# An antibody meets a NUDIX hydrolase, swap by swap

Let's begin with a phenylalanine. It sits on a loop of our target, a NUDIX hydrolase from the Terrabacteria group, with antibody side chains gathered around it. Every structure and binding change we discuss is computed, and none is measured.

Here is the target: MYVTEELLAAAARRWGEPRRLELEFAITPRERGVIHSTSQPDRAHDVTFFIEHDGRFAVIAKPFFPPGVWRAPSGGLLPGEDIETGAKREALEETGLEIELRHYLLRIEARFTLDGEIEPWRTQVFLTRAASGDLAPRDTREIRAARWATREEIQGPIRAALLATGYPLFRYRVALTDATFERMDEVAAAR

Here is the starting antibody Fv: VH: QVQLVESGPEMRKPGESLKISCKTSGYTSTENLLAWVRQLPGKGLQWMGIIHLVYRQARYHPSVQGHVTMSTDSSLTTAYLQWSSLKASDTGIYYCARTREKGETATGLHSWGQGTLVTVSS VL: DIQLTQSPDSLAVSLGERATINCKSSQSLFSFKSQKNRLAWYQHKSGQPPKLLFFWASTRASGVSDRFSGSGSGTDFTLTIDNLQAEDVALYYCQHPSSLVSNFGQGTKLEIK

Structure prediction before any mutation:
């Protein structure tokens, strides 16, 4: 795994110490296949960006997301890529937005379990900001749509749609999103 | 090793309904995308659409959107292609094919069914 | 959506010679997420289902002879068959794989001369 402790420590020094979170979900064989299909060899991570503009957050839908299902943009770092470079590249690809990293909110260690075996996954969550509200995903073959959503939409109907799927991978995204807004509240209170 | 077995040849008249199937056997856990590809008489291969077997959501080529429906059974081992009203121009060979996902993206159709001949004539 | 144009529509090549088939896309097939060009090649013989030859433009599928090679990037791609054999008589197609809308090229008929 090429996302190192040194790389994460550097991010923590620049954008703040994240809350550490450990999560566990049972998965099916087909869901393990989805996890294995998401990256190049030896990738078991993503960086997730809550991109804020005018009190709203960018959310995306992949081609096969069920109706009403959206999530924050996310993507993997390339080998040797630092977090800022990778986050900006992925945000531009998935949303067309140029972003500024503001806070390193969460460091998540996930355990997806199947028949006594563990599929580990790591997610680094950042609060980011975009100066422009102009959504124009560049990867039109992999991103079906992008839009702005309020916190109320994300914590209400979007959250409900994710849970209604019953899929552990979407329940992971709900847990991640819930913790992100708690962290945002903590950061805001400390100012 | 994934094996795809399609349902047998079908003969219908225009306006009739039809549902053909593609059953997956062997190794099933790592490939969640199934495409339908047809070849009409005198034409090349035409991609019709793709269905994700975990999310049970389909994406259609505009040329067949609204004309066909793709679905799966509850066990996710059989995929279906369905017409509510066939046209004579639907005559052709229909293949199902599976692909490996990479980042929820189809890469290439690695495994193919043997094809289902559909003949629609009055 | 992305259109693919193959050239030539048909060709005849002597046994043991080289066949070259080109595929041109209306847009770049490079994917920033995968860092690959998303193009596949297929062989389709009469009475059989299509067979995958290459994906990611140049990655050989299992069981494909090393007489075949795939190359190219961006909008221009090539399938090359060296030391042509009688068994290589077929239709050949390029495809841009997609989870949204995908297209095949119109096909290229390869014959022995």
């Amino acid at each position: 795994m090429y996302v190192t402790e040194e790389l994460l420590a550097a991010a923590a020094r620049r954008w703040g110490e994240p809350r550490r979170l450990e999560l566990e979900f049972a998965i099916t064989p087909r869901e393990r296949g989805v996890i294995h299909s998401t990256s190049q060899p030896d990738r078991a991570h993503d960086v997730t960006f809550f991109i804020e503009h005018d009190g709203r957050f960018a959310v995306i839908a992949k081609p096969f997301f069920p109706p009403g299902v959206w999530r924050a943009p996310s993507g993997g770092l390339l080998p040797g890529e630092d977090i800022e470079t990778g986050a900006k590249r992925e945000a531009l690809e998935e949303t067309g937005l140029e972003i500024e990293l503001r806070h390193y909110l969460l460091r998540i260690e996930a355990r997806f379990t199947l028949d006594g075996e563990i599929e580990p996954w790591r997610t680094q969550v950042f609060l980011t900001r975009a100066a422009s509200g102009d959504l124009a995903p560049r990867d039109t073959r992999e991103i079906r749509a992008a839009r702005w959503a309020t916190r109320e939409e994300i914590q209400g109907p979007i959250r409900a749609a994710l849970l209604a799927t019953g899929y552990p991978l979407f329940r992971y995204r709900v847990a991640l999103t819930d913790a992100t807004f708690e962290r945002m509240d903590e950061v805001a209170a400390a100012r | 090793q994934v094996q795809l077995v399609e349902s047998g040849p079908e003969m219908r008249k225009p306006g009739e309904s039809l549902k053909i199937s593609c059953k997956t056997s062997g190794y099933t856990s790592t490939e969640n995308l199934l495409a339908w590809v047809r070849q009409l008489p005198g034409k090349g291969l035409q991609w019709m659409g793709i269905i994700h077997l975990v999310y049970r959501q389909a994406r259609y080529h505009p040329s067949v959107q609204g004309h066909v429906t793709m679905s799966t059974d509850s066990s996710l081992t059989t995929a279906y292609l369905q017409w509510s009203s066939l046209k004579a121009s639907d005559t052709g060979i229909y293949y199902c094919a599976r692909t490996r996902e990479k980042g929820e993206t189809a890469t290439g159709l690695h495994s193919w069914g043997q094809g289902t001949l559909v003949t629609v004539s009055s | 959506d992305i259109q693919l144009t193959q050239s030539p529509d048909s060709l005849a090549v002597s046994l043991g010679e080289r066949a070259t088939i080109n595929c041109k896309s209306s847009q770049s097939l490079f994917s920033f997420k995968s860092q690959k060009n998303r193009l596949a090649w297929y062989q389709h013989k009469s009475g059989q289902p299509p067979k995958l030859l290459f994906f990611w433009a140049s990655t050989r599928a299992s069981g494909v002879s090393d007489r075949f090679s795939g190359s190219g990037s961006g909008t221009d791609f090539t399938l090359t068959i060296d030391n042509l054999q009688a068994e290589d008589v077929a239709l050949y197609y390029c495809q841009h794989p997609s989870s949204l809308v995908s297209n095949f090229g119109q096909g290229t008929k390869l014959e022995i001369k």

Numbering runs sequentially along each chain, with no antibody scheme. I call antibody residues heavy or light; all others belong to the target.

Our phenylalanine is F64, and heavy CDR-H2 supplies much of its cover. CDR-H1 meets a helix at R30, CDR-H3 reaches S37, K62 and E142, and the light chain lies against P63 and the stretch from R141 to R144. We compare each design with the reference, meaning the best so far, initially this starting antibody.

## The loops around R141

We first evaluate light F32->G, which helps predicted binding. The CDR-L1 phenylalanine only grazes E93, whereas the glycine backbone hydrogen-bonds to R89. Light Q35 also settles against L78, and light R38 and light S98 gain hydrogen bonds to R141. Removing a bulky, underused ring may let the light chain fit more closely. This becomes the reference.

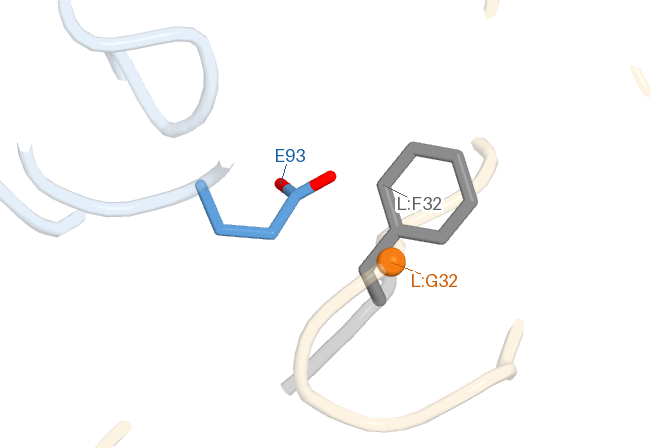
Light F32->G near target E93, with the old side chain gray, the new one orange and target residues blue. Only one of the repeated predictions is pictured each time, with dashes for its possible hydrogen bonds; the text counts only contacts that most of the models share.

With light L100->V, the design is predicted to bind less strongly than the reference. This CDR-L3 leucine spans P63, R141 and R144, while the shorter valine reaches only R141. Heavy R59 also loses its hydrogen bond to P63, and heavy E104 its salt bridge to K62. Reach seems to matter here, and leucine stays.

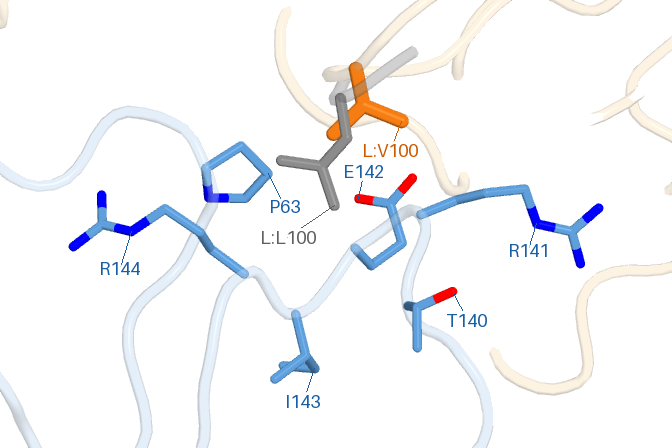
Light L100->V with target P63 and the stretch from T140 to R144.

On this prediction, heavy E101->Q + heavy K102->L + heavy T105->S + light R38->Y would make binding stronger. In CDR-H3, heavy Q101 has no lasting contact, heavy L102 rests on S39, which lysine only skims, and heavy S105 hydrogen-bonds to E142, where threonine simply packs.

Light Y38 gives up arginine's salt bridges to D139 and E142 and its backbone bond to R141, but still lies against R141 without bringing a like charge to it. That relief may help, though we cannot divide the credit. All four swaps carry forward.

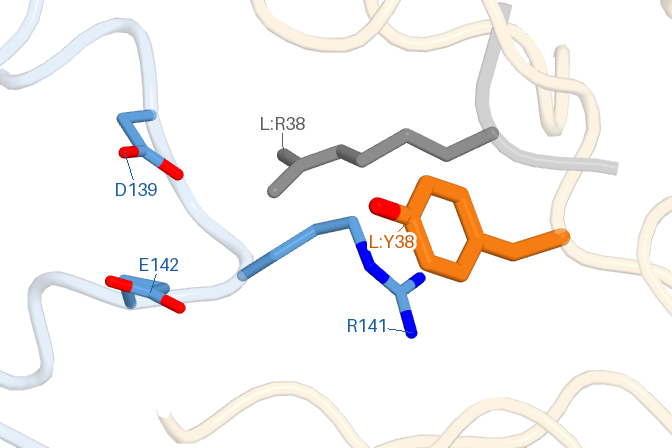
Light R38->Y with target D139, R141 and E142.

Next to the new reference, light S99->T binds worse in the model. Serine fits against both P63 and F64. Threonine keeps F64 and hydrogen-bonds to the R141 backbone, but leaves P63, while its neighbour light L100 leaves R144. The added methyl group may unsettle a close fit, so we keep serine.

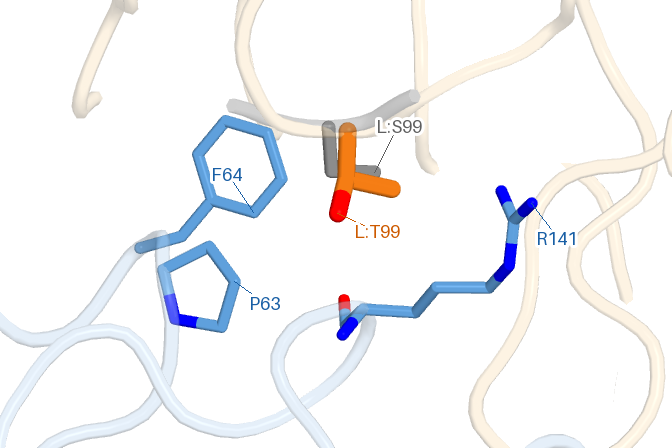
Light S99->T with target P63, F64 and R141.

## CDR-H1 and CDR-L1

Now take heavy S29->E + light G32->A, which helps computed binding. Heavy S29 merely brushes the target helix; glutamate is long enough to lie against P29 and form a salt bridge with R32. Light position 32 has no persistent contact in this comparison, as glycine or alanine, and heavy E104 slips off K62. The new charge pair is the likelier explanation, although neither swap is tested alone. Both join the reference.

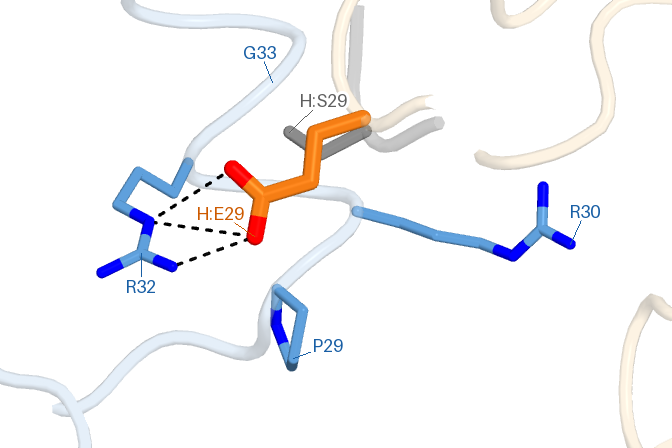
Heavy S29->E with target P29, R30, R32 and G33.

The light S34->T design is expected to bind about as strongly as the reference. Neither side chain holds a contact with the target, so the extra methyl group apparently has little to act on. Serine stays.

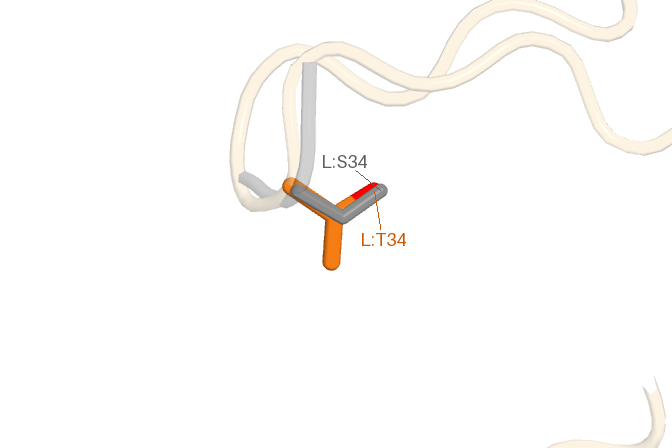
Light S34->T, with no target residue close enough to draw.

Heavy L34->M would make predicted binding essentially no different. Its neighbour heavy L33 touches F64, but this position engages no target residue with either hydrophobic side chain. We keep leucine.

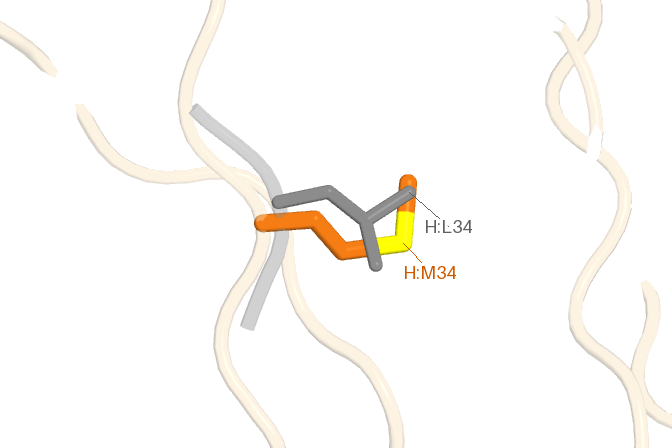
Heavy L34->M, with no target residue near enough to appear.

## Around F64 and the S37 loop

Compared with the reference, heavy I50->T is modelled to bind worse. Both residues touch F64, but threonine is smaller and brings a hydroxyl, probably a poorer partner for a nonpolar ring. Farther away, contacts with R30 are gained, while heavy L102 leaves S39, heavy S105 loses its bond to E142, and light K33 leaves E93. Isoleucine stays.

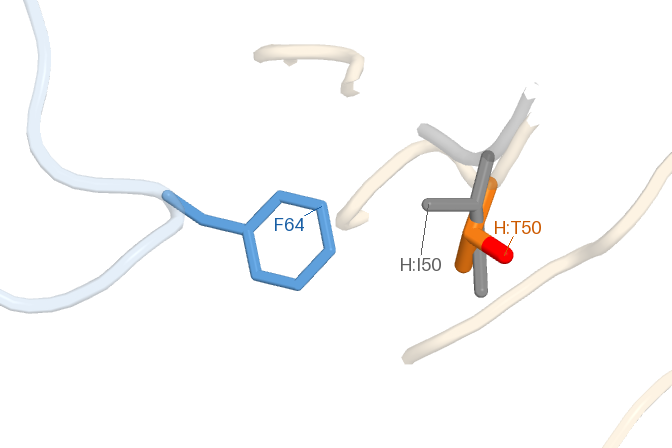
Heavy I50->T beside target F64.

We next evaluate heavy Q101->L + heavy L102->K + heavy E104->G + light L100->M, which hurts predicted binding. Heavy L101 gains contact with S37, but heavy K102 lets go of S39, and the backbone at heavy position 104 switches its hydrogen bond from E142 to S37. Light M100 keeps leucine's partners and adds R141, while light P97 loses its backbone bond to that arginine. These mixed changes single out no cause, and the reference stands.

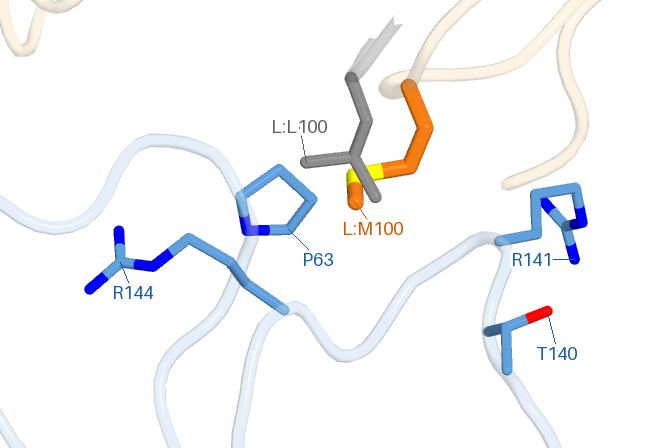
Light L100->M with target P63, T140, R141 and R144.

With heavy T30->E + heavy Q57->M + heavy G103->Y + light L100->F, the antibody is computed to bind less strongly. Heavy M57 adds P67, heavy Y103 reaches Q40 and bonds to the S37 backbone, and light F100 adds R141. However, heavy E30 gives up threonine's packing on H36 and backbone bond to S37. The backbone bonds from heavy Y55 to Y167 and from heavy E104 to E142 also disappear. The larger side chains may gain contacts at the expense of the existing fit. We keep none.

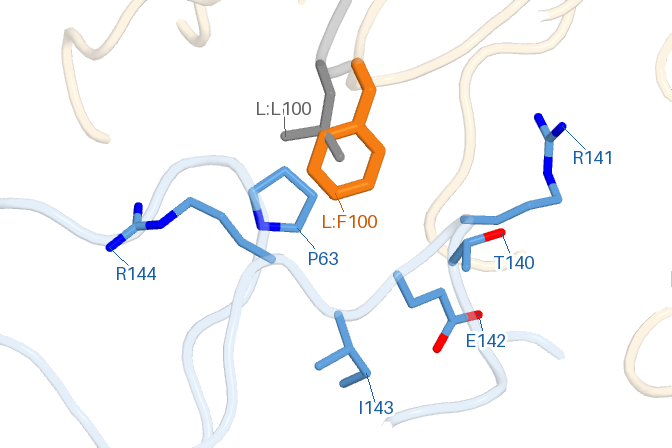
Light L100->F with target P63 and residues T140 through R144.

Heavy L102->D would leave binding about the same, on this prediction. Leucine leans on S39, whereas aspartate hydrogen-bonds to it, and heavy G103 gains a backbone bond to S37. A small polar residue like S39 can plausibly accommodate either partner. The reference keeps leucine.

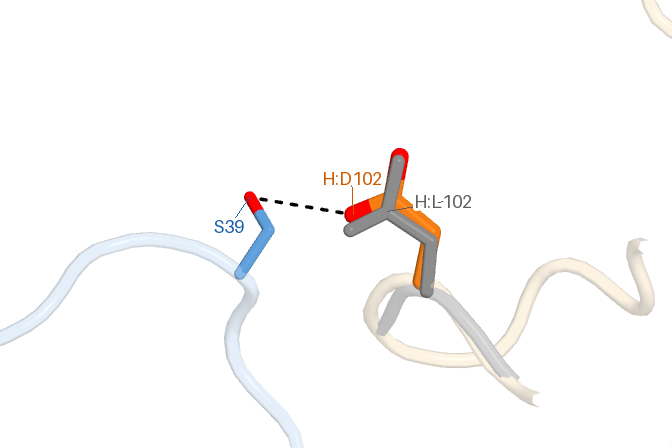
Heavy L102->D beside target S39.

Set beside the reference, heavy S105->N is predicted to bind worse. Serine's hydrogen bond goes to E142; asparagine turns instead to the T38 backbone and packs against S39. Heavy L102 moves from S39 to F64, and heavy Y55 loses its backbone bond to Y167. The longer amide seems to disturb the fit well beyond its own position. Serine stays.

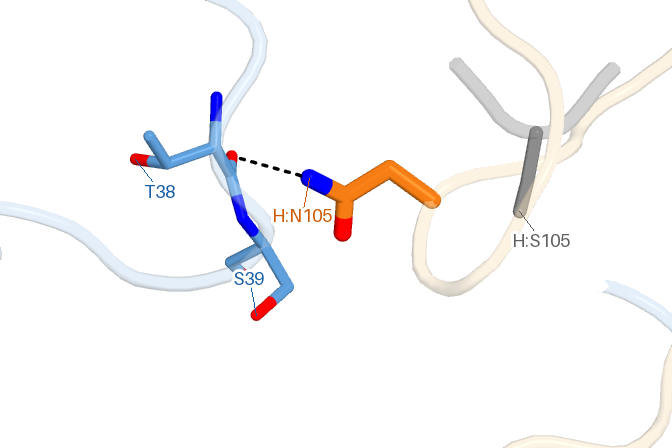
Heavy S105->N with target T38 and S39, the old binder laid onto the new pose.

## The helix, the acidic patch and Y167

Consider heavy Y27->W + heavy E29->Y + light K33->H + light Y38->E, which hurts predicted binding badly. Heavy W27 still meets R30, but heavy Y29 cannot keep the salt bridge to R32. Light H33 replaces lysine's salt bridge to D139 with hydrogen bonds to E90 and D139. Light E38 pairs with R141, yet also puts negative charge beside E142, and the heavy Y55 backbone bond is lost again. Poorer charge matching is a reasonable inference, though no swap is isolated. We drop all four.

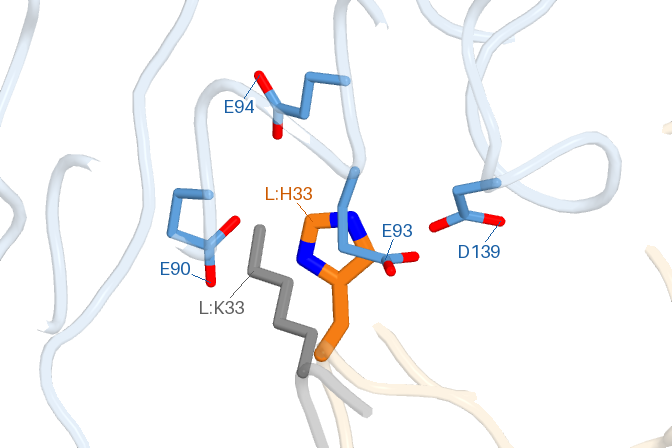
Light K33->H with target E90, E93, E94 and D139, the old binder laid onto the new pose.

The design with heavy N32->D + heavy Y55->L + heavy G103->R + heavy S105->Y is expected to bind far less strongly than the reference. Heavy Y55 lies among F64, Y167 and F170; leucine loses F170 and the backbone bond to Y167, while heavy V54 loses its own bond to Y167 and its contact with V34.

Heavy R103 brings positive charge near K62, heavy Y105 abandons E142 for S39 and Q40, and heavy position 32 stays marginal. Thinner aromatic packing and repulsion could both contribute. The reference is unchanged.

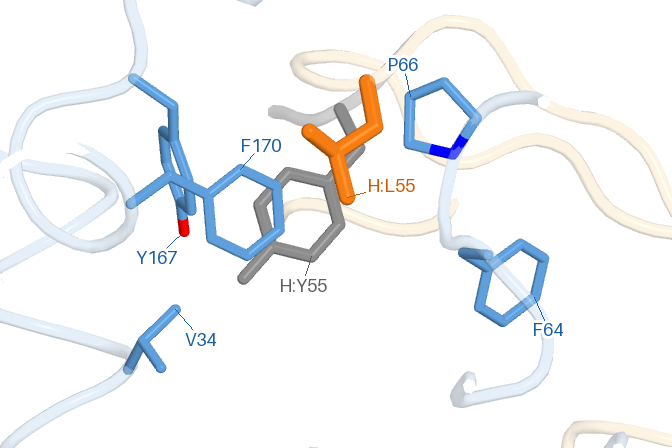
Heavy Y55->L with target V34, F64, P66, Y167 and F170.

In the model, heavy E29->F + heavy Q57->E + heavy E104->S + light K33->R would make binding weaker. Light R33 keeps the D139 salt bridge and adds bridges to E90 and E94, and heavy S104 gains contacts with P63 and E142. But heavy F29 forfeits the R32 salt bridge, heavy E57 places a charge against nonpolar F64 and P66, and heavy Y55 loses its backbone bond. Those costs may outweigh the gains, and nothing carries forward.

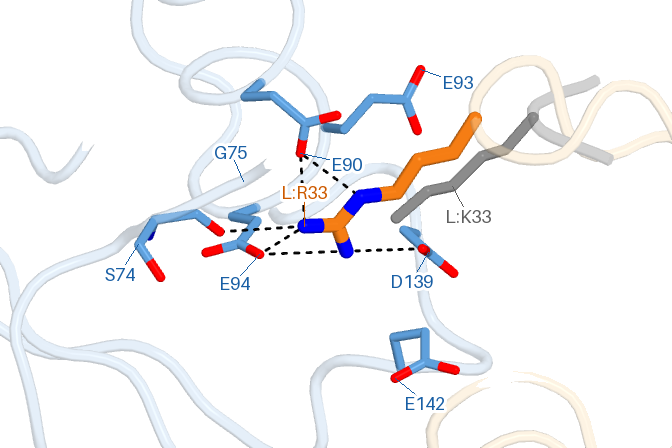
Light K33->R with target residues including S74, E90, E93, E94 and D139.

## The tip of CDR-H3

Next to the reference, heavy L102->R is predicted to bind about equally well. Arginine gives up the packing on S39 and only skims S37, Q40 and E142, while heavy E104 picks up contacts from K62 to F64. Along with the aspartate result, this suggests a position that tolerates either charge. Leucine remains.

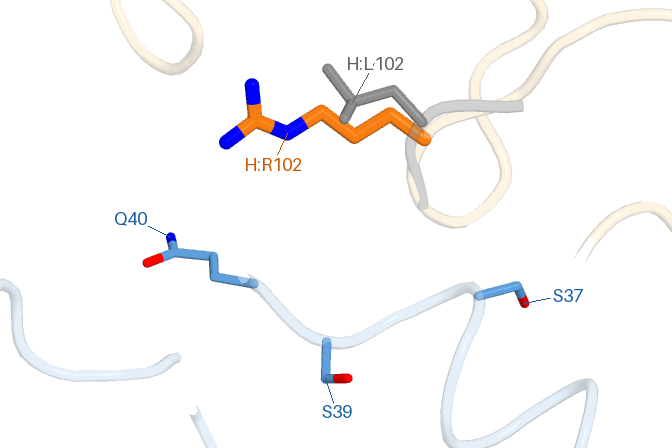
Heavy L102->R with target S37, S39 and Q40.

We evaluate heavy E104->G + heavy A106->L, which neither helps nor hurts computed binding appreciably. The backbone bond at heavy position 104 moves from E142 to S37, and heavy L106 loses alanine's faint touch on R141. Heavy L102 leaves S39 and heavy S105 loses its bond to E142, but new packing on V34, S37 and P63 may compensate. So the E142 bonds appear replaceable. The reference stands.

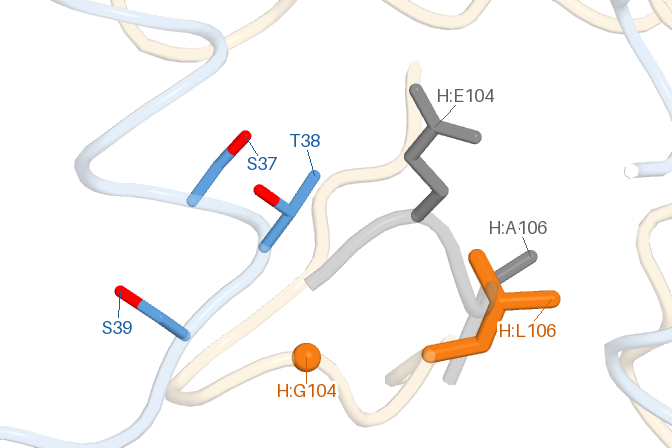
Heavy E104->G + heavy A106->L with target S37, T38 and S39, the old binder laid onto the new pose.

## The whole interface

Our best design is heavy S29->E + heavy E101->Q + heavy K102->L + heavy T105->S + light F32->A + light R38->Y, with the alanine arriving by way of glycine. It is predicted to bind far better than the start, and its interface is modelled with confidence.

Here is its sequence: VH: QVQLVESGPEMRKPGESLKISCKTSGYTETENLLAWVRQLPGKGLQWMGIIHLVYRQARYHPSVQGHVTMSTDSSLTTAYLQWSSLKASDTGIYYCARTRQLGESATGLHSWGQGTLVTVSS VL: DIQLTQSPDSLAVSLGERATINCKSSQSLFSAKSQKNYLAWYQHKSGQPPKLLFFWASTRASGVSDRFSGSGSGTDFTLTIDNLQAEDVALYYCQHPSSLVSNFGQGTKLEIK

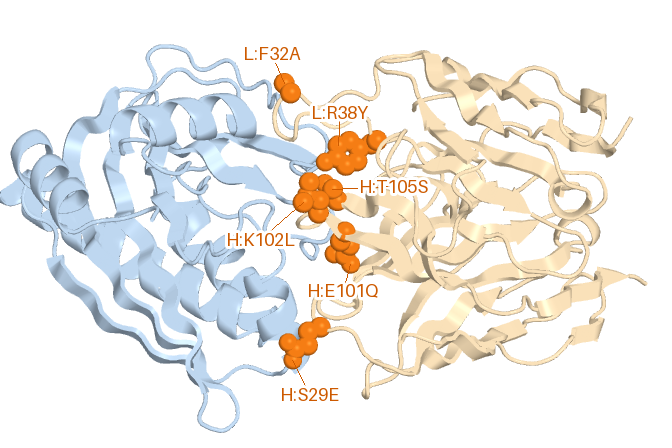
The whole final complex, with the target pale blue, the binder pale orange and side chains that differ from the start as orange spheres.

So what does this target want? The predictions favor hydrophobic and aromatic cover for F64, from heavy L33, I50, H52 and Y55, with the tyrosine extending to Y167 and F170. Beside P63, they favor a small serine at light 99 and leucine's reach at light 100. They also favor small residues at light 32 and heavy 105.

Less certainly, because the evidence comes from combined swaps, they favor glutamate at heavy 29 facing R32, an uncharged ring at light 38 against R141, and a positive residue at light 33 facing D139. Heavy 102 is permissive.

The predictions advise against making heavy 50 smaller and polar, shortening light 100, or enlarging light 99 or heavy 105. Be wary, too, of gaining contacts elsewhere while the heavy Y55 backbone lets go of Y167: every design here that loses that bond is predicted to bind more weakly.